The binder covers a surface of beta strands and adjoining loops on its target, a DUF6941 family protein from Burkholderiaceae. This 68-residue minibinder pairs two of its own strands with the target's and rests a helix alongside. All structures and outcomes here are computed, and none has been confirmed by experiment.

Target sequence: MEEITCFERSVSALFCDDIRHEVGGKVSLIGVYQHVALVPTFPARQGKLAVFVTCNSPKSKPFKRLTVKIYRDDNIQSQATFEPPQDAWESPGMLVTVANVFVMEQILIERETVFRIRAIFDDEEVLSSPALTFKAPHLAASRPPK

Starting binder: MKLKKYTIKKIEASVDEDGVVYVDVWAESEDGKTHNQWVSEIDGENPEERAEKLAEWIKEKGLTVESA

Computed backbone of the complex, before any changes:
Amino acid sequence: MEEITCFERSVSALFCDDIRHEVGGKVSLIGVYQHVALVPTFPARQGKLAVFVTCNSPKSKPFKRLTVKIYRDDNIQSQATFEPPQDAWESPGMLVTVANVFVMEQILIERETVFRIRAIFDDEEVLSSPALTFKAPHLAASRPPK
Amino acid sequence: MKLKKYTIKKIEASVDEDGVVYVDVWAESEDGKTHNQWVSEIDGENPEERAEKLAEWIKEKGLTVESA
């Protein structure tokens, strides 16, 4: 029998309109975006924007600190720092999973804006997921003709 | 950058039918913004005991949440 000894850490993020919490650590994601959110014009009011971030680390790659940051362009909107107890890495099992739900309400988006996440393990390994960009298609199509 | 710290308001620990541990944490800022985090493990011995220990660790100091 051969054990899998070479798992990697992973991060995924889904941007959505809303997140509902279910029993047993499950969530329902409502209105999931791909990589672009089209708005008719700027400024645009976003009533709610939620981000579901899932971080996994195999127990063969322990960490002492995980920081998940949500950026609006170049500025941090939110962050969560988790420090697992030492015995989490010494118990049986294959993975430690840390999920974070960030909710932003009543945001005014004045121009093309990029929301990104970064997951930082021990100030060493940084993982990302695809960003969400708010765009207005009429602005892109407004280039003057020749 | 000034970030405001959240306060943990609720912690729920559970174990599902497959023995997977979940600890759900809800935190709120002074101005009413919310954050949820959950931590899970896939398996292990004594999952109910592990769930309670993890919840207590998080309550004491294992999680910090901040926002602009």

Mutated residues always belong to the binder, and the residues they contact belong to the target.

## Variant 1

Q: Loop residue Ile42 rests on target Leu95. What follows from mutating isoleucine 42 to proline?

A: The modelled interface improves, and this becomes the working design. Pro42 keeps the Leu95 contact, so the benefit may come from a stiffer loop.

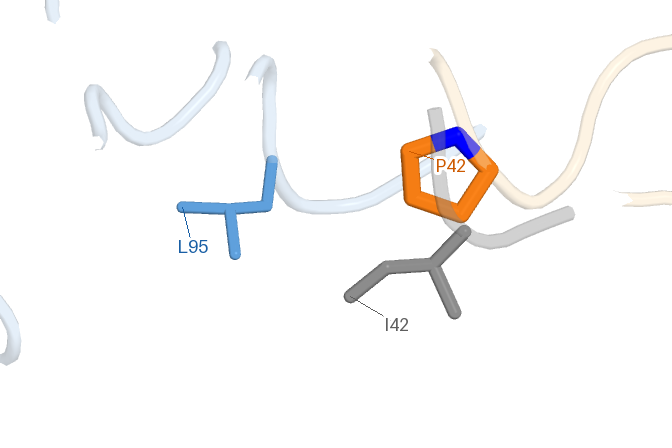
Isoleucine 42 to proline beside Leu95, with the old side chain gray, the new one orange and the target blue. Here and below, any dashes link polar atoms that lie close in one sampled model; the description keeps to bonds found in a majority of the models.

## Variant 2

Q: Loop residue Glu45 has no steady target contact. Does glutamate 45 to lysine matter?

A: It gives a poorer predicted binder and is dropped. Lys45 also lacks a steady partner, so contacts do not explain the result.

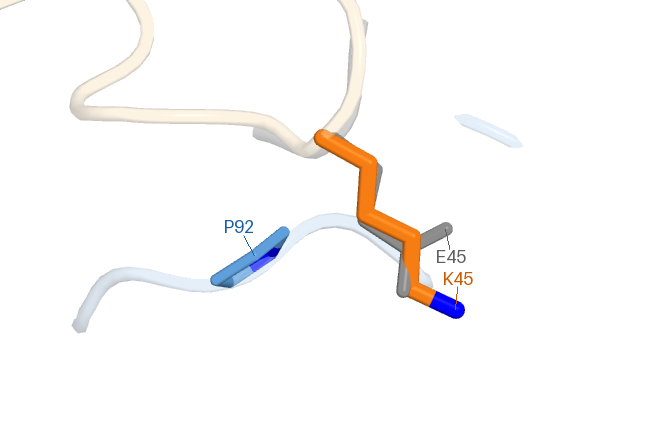
Glutamate 45 to lysine, with target Pro92.

## Variant 3

Q: On strand 3, His35 hydrogen-bonds to Asn100 and the Val101 backbone and touches Phe102. How does histidine 35 to tryptophan fare?

A: It comes out far behind in the prediction. Trp35 meets Ile19, His21, Val27 and Val101 in a shifted pose, and binder Asn36 loses its backbone bond to Val101. The larger ring probably disrupts strand pairing.

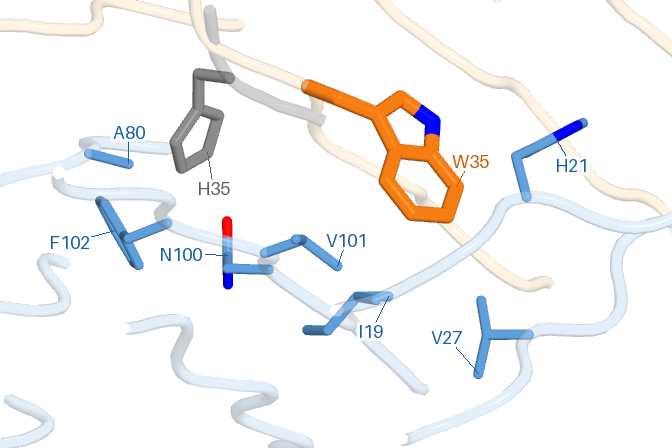
Histidine 35 to tryptophan, with target His21, Val27, Asn100 and Phe102.

## Variant 4

Q: Glu41 on strand 3 grazes Ala88, Ser91 and Leu95, while terminal Ala68 pairs with the Gln77 backbone. What do glutamate 41 to leucine and alanine 68 to valine do?

A: Together they are predicted to stabilize the complex, and both are kept. Leu41 lies against Ala88 and Val96, while Val68 retains alanine's contacts. Added nonpolar packing may help, though neither mutation is tested alone.

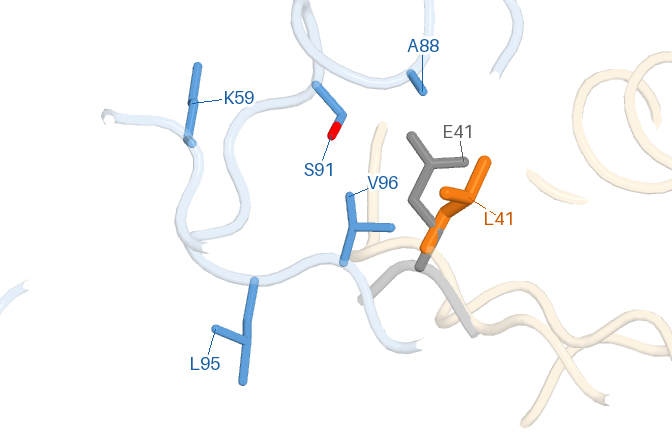
Glutamate 41 to leucine, with target Ala88, Leu95 and Val96.

## Variant 5

Q: His35 bonds to Asn100 and Val101, and Glu45 has no steady partner. What if histidine 35 to phenylalanine accompanies glutamate 45 to lysine?

A: The prediction is about level, so the working design stands. Phe35 loses the hydrogen bonds but sits among Ala80, Asn100, Val101 and Phe102, suggesting that a single ring fits here.

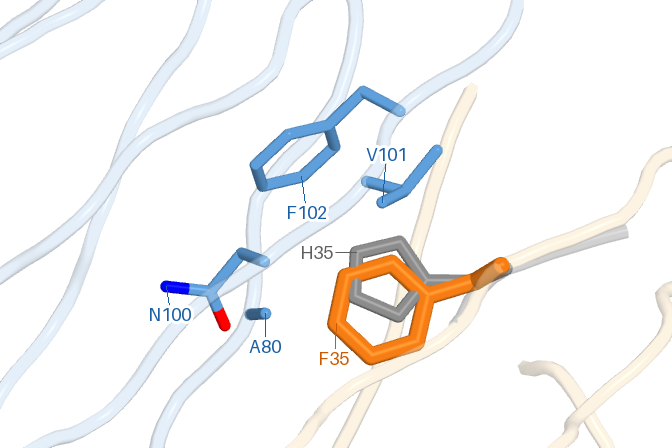
Histidine 35 to phenylalanine, with target Ala80, Asn100, Val101 and Phe102.

## Variant 6

Q: Thr34 grazes Val103, His35 and Gln37 bond to Asn100, and helix residue Arg50 brushes Ser91. What comes of threonine 34 to tryptophan, histidine 35 to isoleucine, glutamine 37 to tyrosine and arginine 50 to asparagine?

A: The modelled interface deteriorates sharply. Tyr37 still bonds to Asn100, but the other three make little contact. The pose moves and binder Asn36 pairs with Val103 instead of Val101, a possibly costly rearrangement that cannot be traced to one mutation.

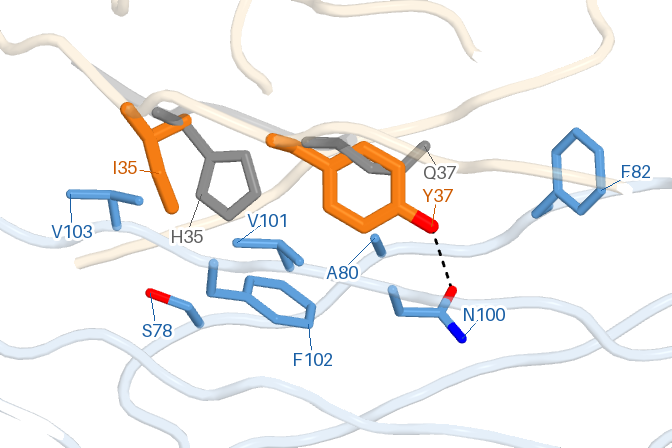
Glutamine 37 to tyrosine and histidine 35 to isoleucine near target Asn100 and Phe102, with the old binder overlaid on the new pose.

## Variant 7

Q: His35 bonds to Asn100, and Trp38 contacts Thr97 and Ala99. How do histidine 35 to asparagine and tryptophan 38 to tyrosine compare?

A: The variant is inferior by the score. Tyr38 bonds to the Gly25 backbone, but Asn35 hardly reaches the target and binder Gln37 leaves Phe82 and Val98. The lost packing probably outweighs the new bond.

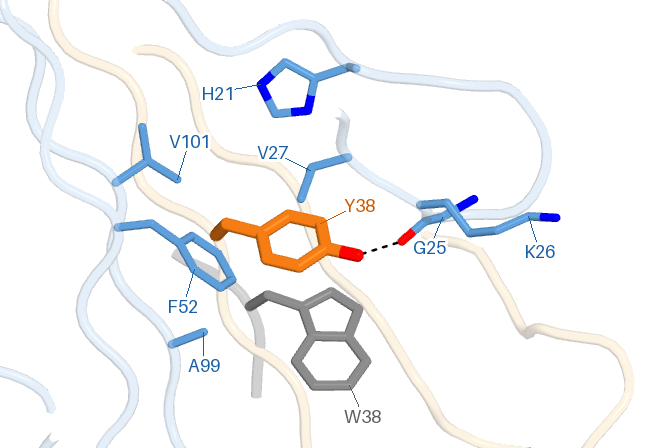
Tryptophan 38 to tyrosine, with target Gly25, Val27 and Ala99.

## Variant 8

Q: Helix residue Ile58 leans on Phe82. What is the effect of isoleucine 58 to tryptophan?

A: The prediction puts it behind. Trp58 still touches only Phe82, so its bulk may crowd the site without adding a partner.

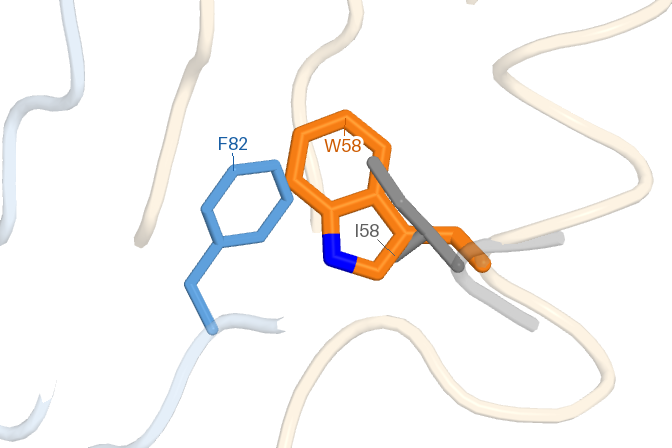
Isoleucine 58 to tryptophan beside target Phe82.

## Variant 9

Q: His35 bonds to Asn100, Asp43 and Arg50 graze Ser91, and Glu66 on strand 4 bonds to Ser78 and Gln79. What about histidine 35 to alanine, aspartate 43 to threonine, arginine 50 to glutamate and glutamate 66 to lysine?

A: The result is a much poorer predicted binder. Ala35 loses contact, Thr43 stays peripheral, Glu50 approaches the like-charged Asp87, and Lys66 keeps only backbone pairing with Gln79. Lost bonds and repulsion may both contribute.

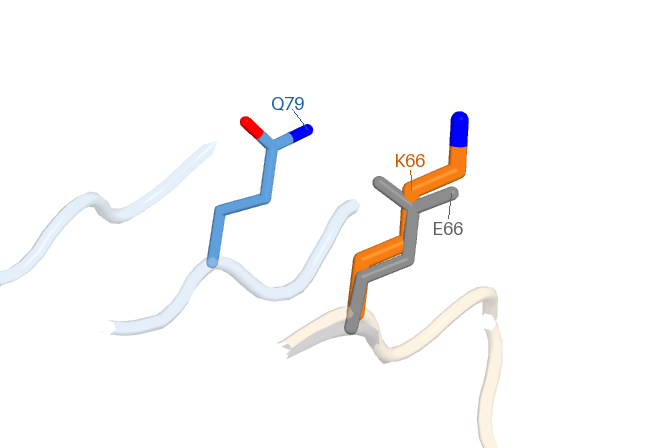
Glutamate 66 to lysine beside target Gln79.

## Variant 10

Q: Gln37 touches Phe82 and Val98 and bonds to Asn100, while Arg50 skims Ser91. What happens with glutamine 37 to lysine and arginine 50 to threonine?

A: The variant falls far behind, and the prediction cannot place it reliably on the target. Burying lysine's charge among nonpolar residues is a plausible cause, though not an isolated one.

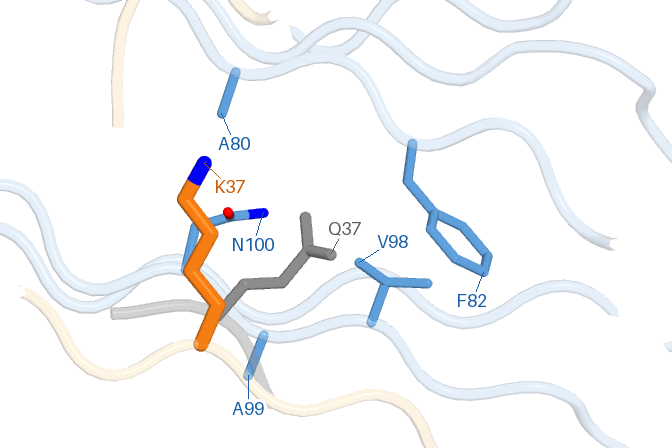
Glutamine 37 to lysine, overlaid on the earlier pose near target Phe82, Val98 and Asn100.

## Variant 11

Q: Thr34 on strand 3 only brushes Val103. What does threonine 34 to glutamate change?

A: The modelled interface is about as good as before, and the mutation is not kept. Glu34 has no steady contact, consistent with a peripheral position.

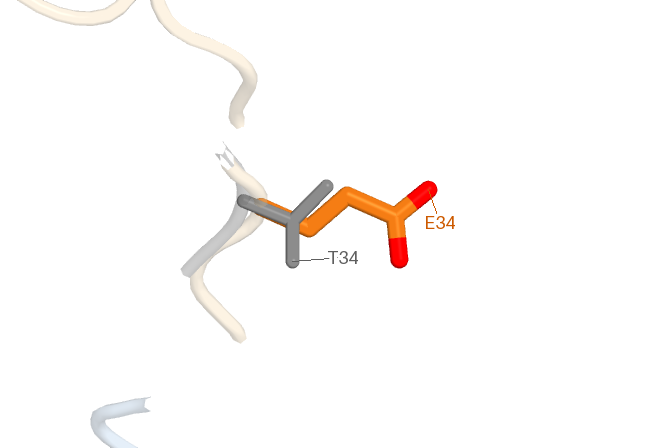
Threonine 34 to glutamate, with no target residue close enough to draw.

## Variant 12

Q: Loop residue Leu3 lies against Ile76 and Gln79. How does leucine 3 to phenylalanine fare?

A: It roughly ties by the score, so leucine stays. Phe3 has the same partners, suggesting that either hydrophobic side chain serves.

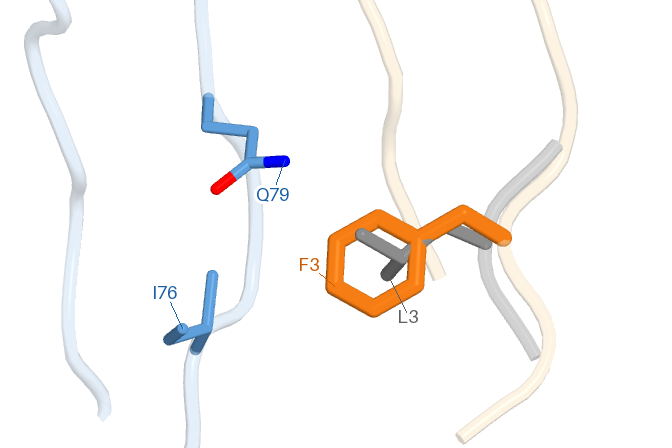
Leucine 3 to phenylalanine, with target Ile76 and Gln79.

## Variant 13

Q: Tyr22 on strand 2 has no steady contact, Thr34 grazes Val103, Leu41 touches Ala88 and Val96, and Val65 on strand 4 meets Ala80. What follows from tyrosine 22 to tryptophan, threonine 34 to glutamate, leucine 41 to methionine and valine 65 to isoleucine?

A: This variant comes out ahead in the prediction and becomes the working design. Trp22 nestles among His21, Val27, Phe52 and Val101, and Met41 reaches Phe82, Pro85 and Val98, while Glu34 and Ile65 make little contact.

The pose shifts, sliding strand 3 two residues along its partner. Binder His35 loses its hydrogen bonds, while binder Asp16 and Glu17 engage target Gly24 to Lys26. Covering two largely nonpolar patches probably helps, but the credit belongs to the set.

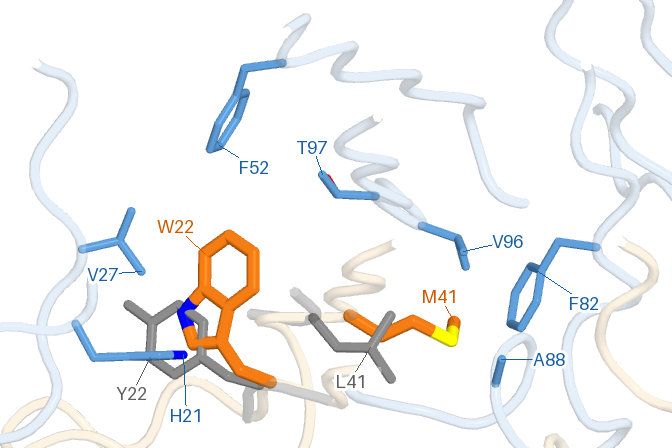
Leucine 41 to methionine and tyrosine 22 to tryptophan near target Val27, Phe52 and Phe82, with the old binder overlaid on the new pose.

## Variant 14

Q: Leu3 touches Ile76 and Gln79, and Trp22 covers the Val27 and Phe52 patch. What do leucine 3 to lysine and tryptophan 22 to tyrosine do?

A: They are predicted to destabilize the complex greatly. Neither new residue holds a contact, and the pose shifts, restoring binder His35's bonds while contacts with target Gly24 to Lys26 are lost. Trp22 may anchor the newer pose, although Lys3 could share the blame.

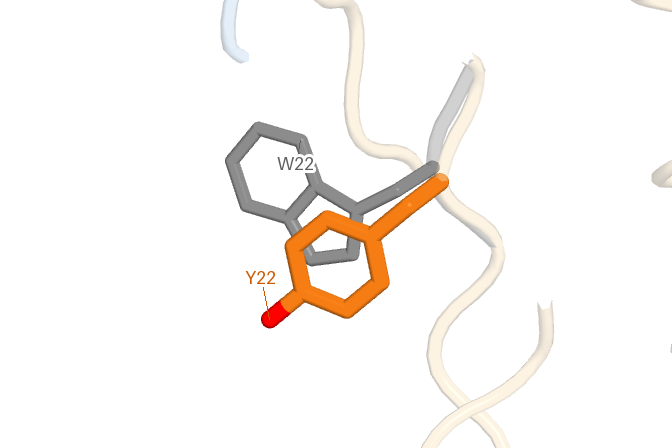
Tryptophan 22 to tyrosine, with the old binder overlaid on the new pose and no target residue close enough to draw.

## Variant 15

Q: Trp38 now spans Ile19, Arg20, His21, Val27 and Val101, and Ile58 touches Phe82. What about tryptophan 38 to leucine with isoleucine 58 to phenylalanine?

A: By the score, the pair is far inferior. Leu38 retains only Val27 and Val101, and Phe58 scarcely meets Phe82. Leucine seems too small for its patch, and position 58 may again disfavor a ring.

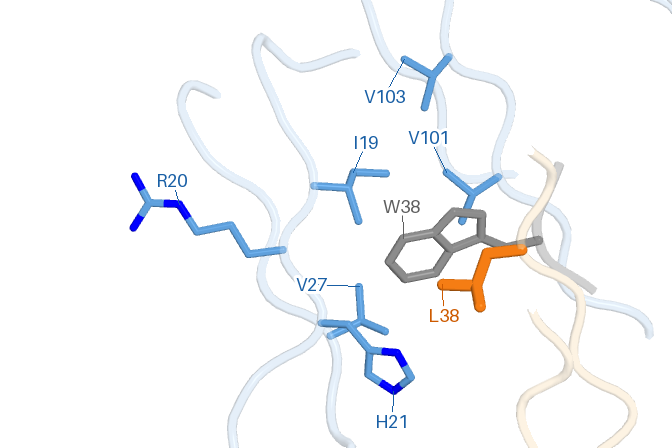
Tryptophan 38 to leucine, with target Ile19, Arg20, His21, Val27 and Val101.

## Variant 16

Q: Met1 rests on Asn75 and Ile76, and Asn36 on strand 3 pairs with Val103. What comes of methionine 1 to leucine and asparagine 36 to leucine?

A: The modelled interface deteriorates severely. Leu1 loses contact, and Leu36 pairs with Val101 in a shifted pose that pulls binder Asp16 off Gly25 and Lys26. Slipping back to the earlier strand alignment may explain the loss.

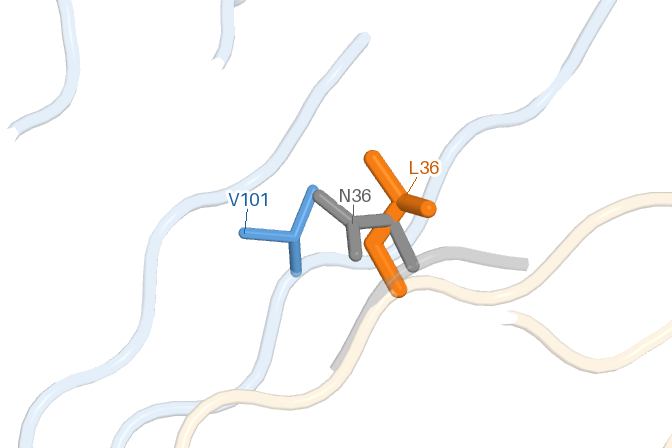
Asparagine 36 to leucine near target Val101, with the old binder overlaid on the new pose.

## Variant 17

Q: In the loops, Met1 and Leu3 share Ile76, Asp43 bonds to Thr97, and Gly44 grazes Ser91 and Pro92. How do methionine 1 to arginine, leucine 3 to glutamate, aspartate 43 to serine and glycine 44 to tyrosine fare?

A: They make a far poorer predicted binder. Tyr44 lies against Pro92, but the other three lose their contacts. Charged residues probably suit the surface around Ile76 poorly, and the missing Thr97 bond may add to the cost.

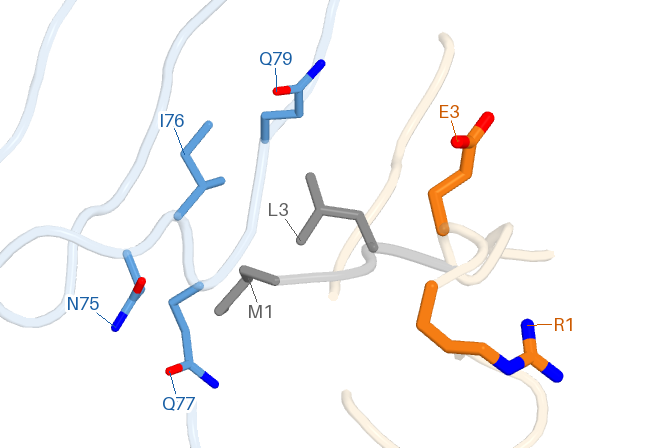
Leucine 3 to glutamate and methionine 1 to arginine, with target Asn75, Ile76, Gln77 and Gln79.

## What the predictions favor

The best design is variant 13, far superior to the start by the score and with a confidently predicted interface. It carries Trp22, Glu34, Met41, Pro42, Ile65 and Val68.

Final binder: MKLKKYTIKKIEASVDEDGVVWVDVWAESEDGKEHNQWVSMPDGENPEERAEKLAEWIKEKGLTIESV

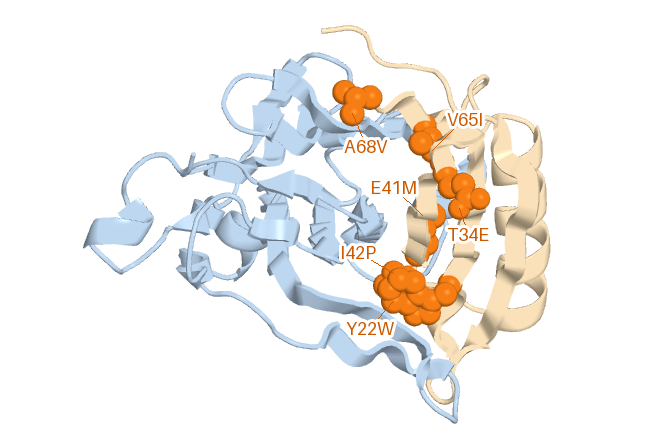
The final complex, with the target pale blue, the binder pale orange and side chains that differ from the start as orange spheres.

The predictions favor backbone pairing along two target stretches, Ala99 to Val103 and Gln77 to Glu83, supported by hydrophobic side chains. Large aromatics at binder positions 22 and 38 cover the patch around target His21, Val27 and Val101. Aliphatic residues at binder positions 41, 54 and 58 surround target Phe82, and nonpolar ones at 1 and 3 cover target Ile76. Proline suits the binder loop at 42.

Polar contacts complete the modelled interface: binder Glu17 and Asp18 form salt bridges with Lys26, Gln37 bonds to Asn100, Asp43 to Thr97, and Glu66 to Gln79.

Single mutations in the earlier pose argue against tryptophan at binder positions 35 and 58 and lysine at 45. With less certainty, because the mutations come in groups, the predictions also disfavor charges at 1 and 3, leucine at 36, lysine at 37, and smaller side chains in place of Trp22 and Trp38.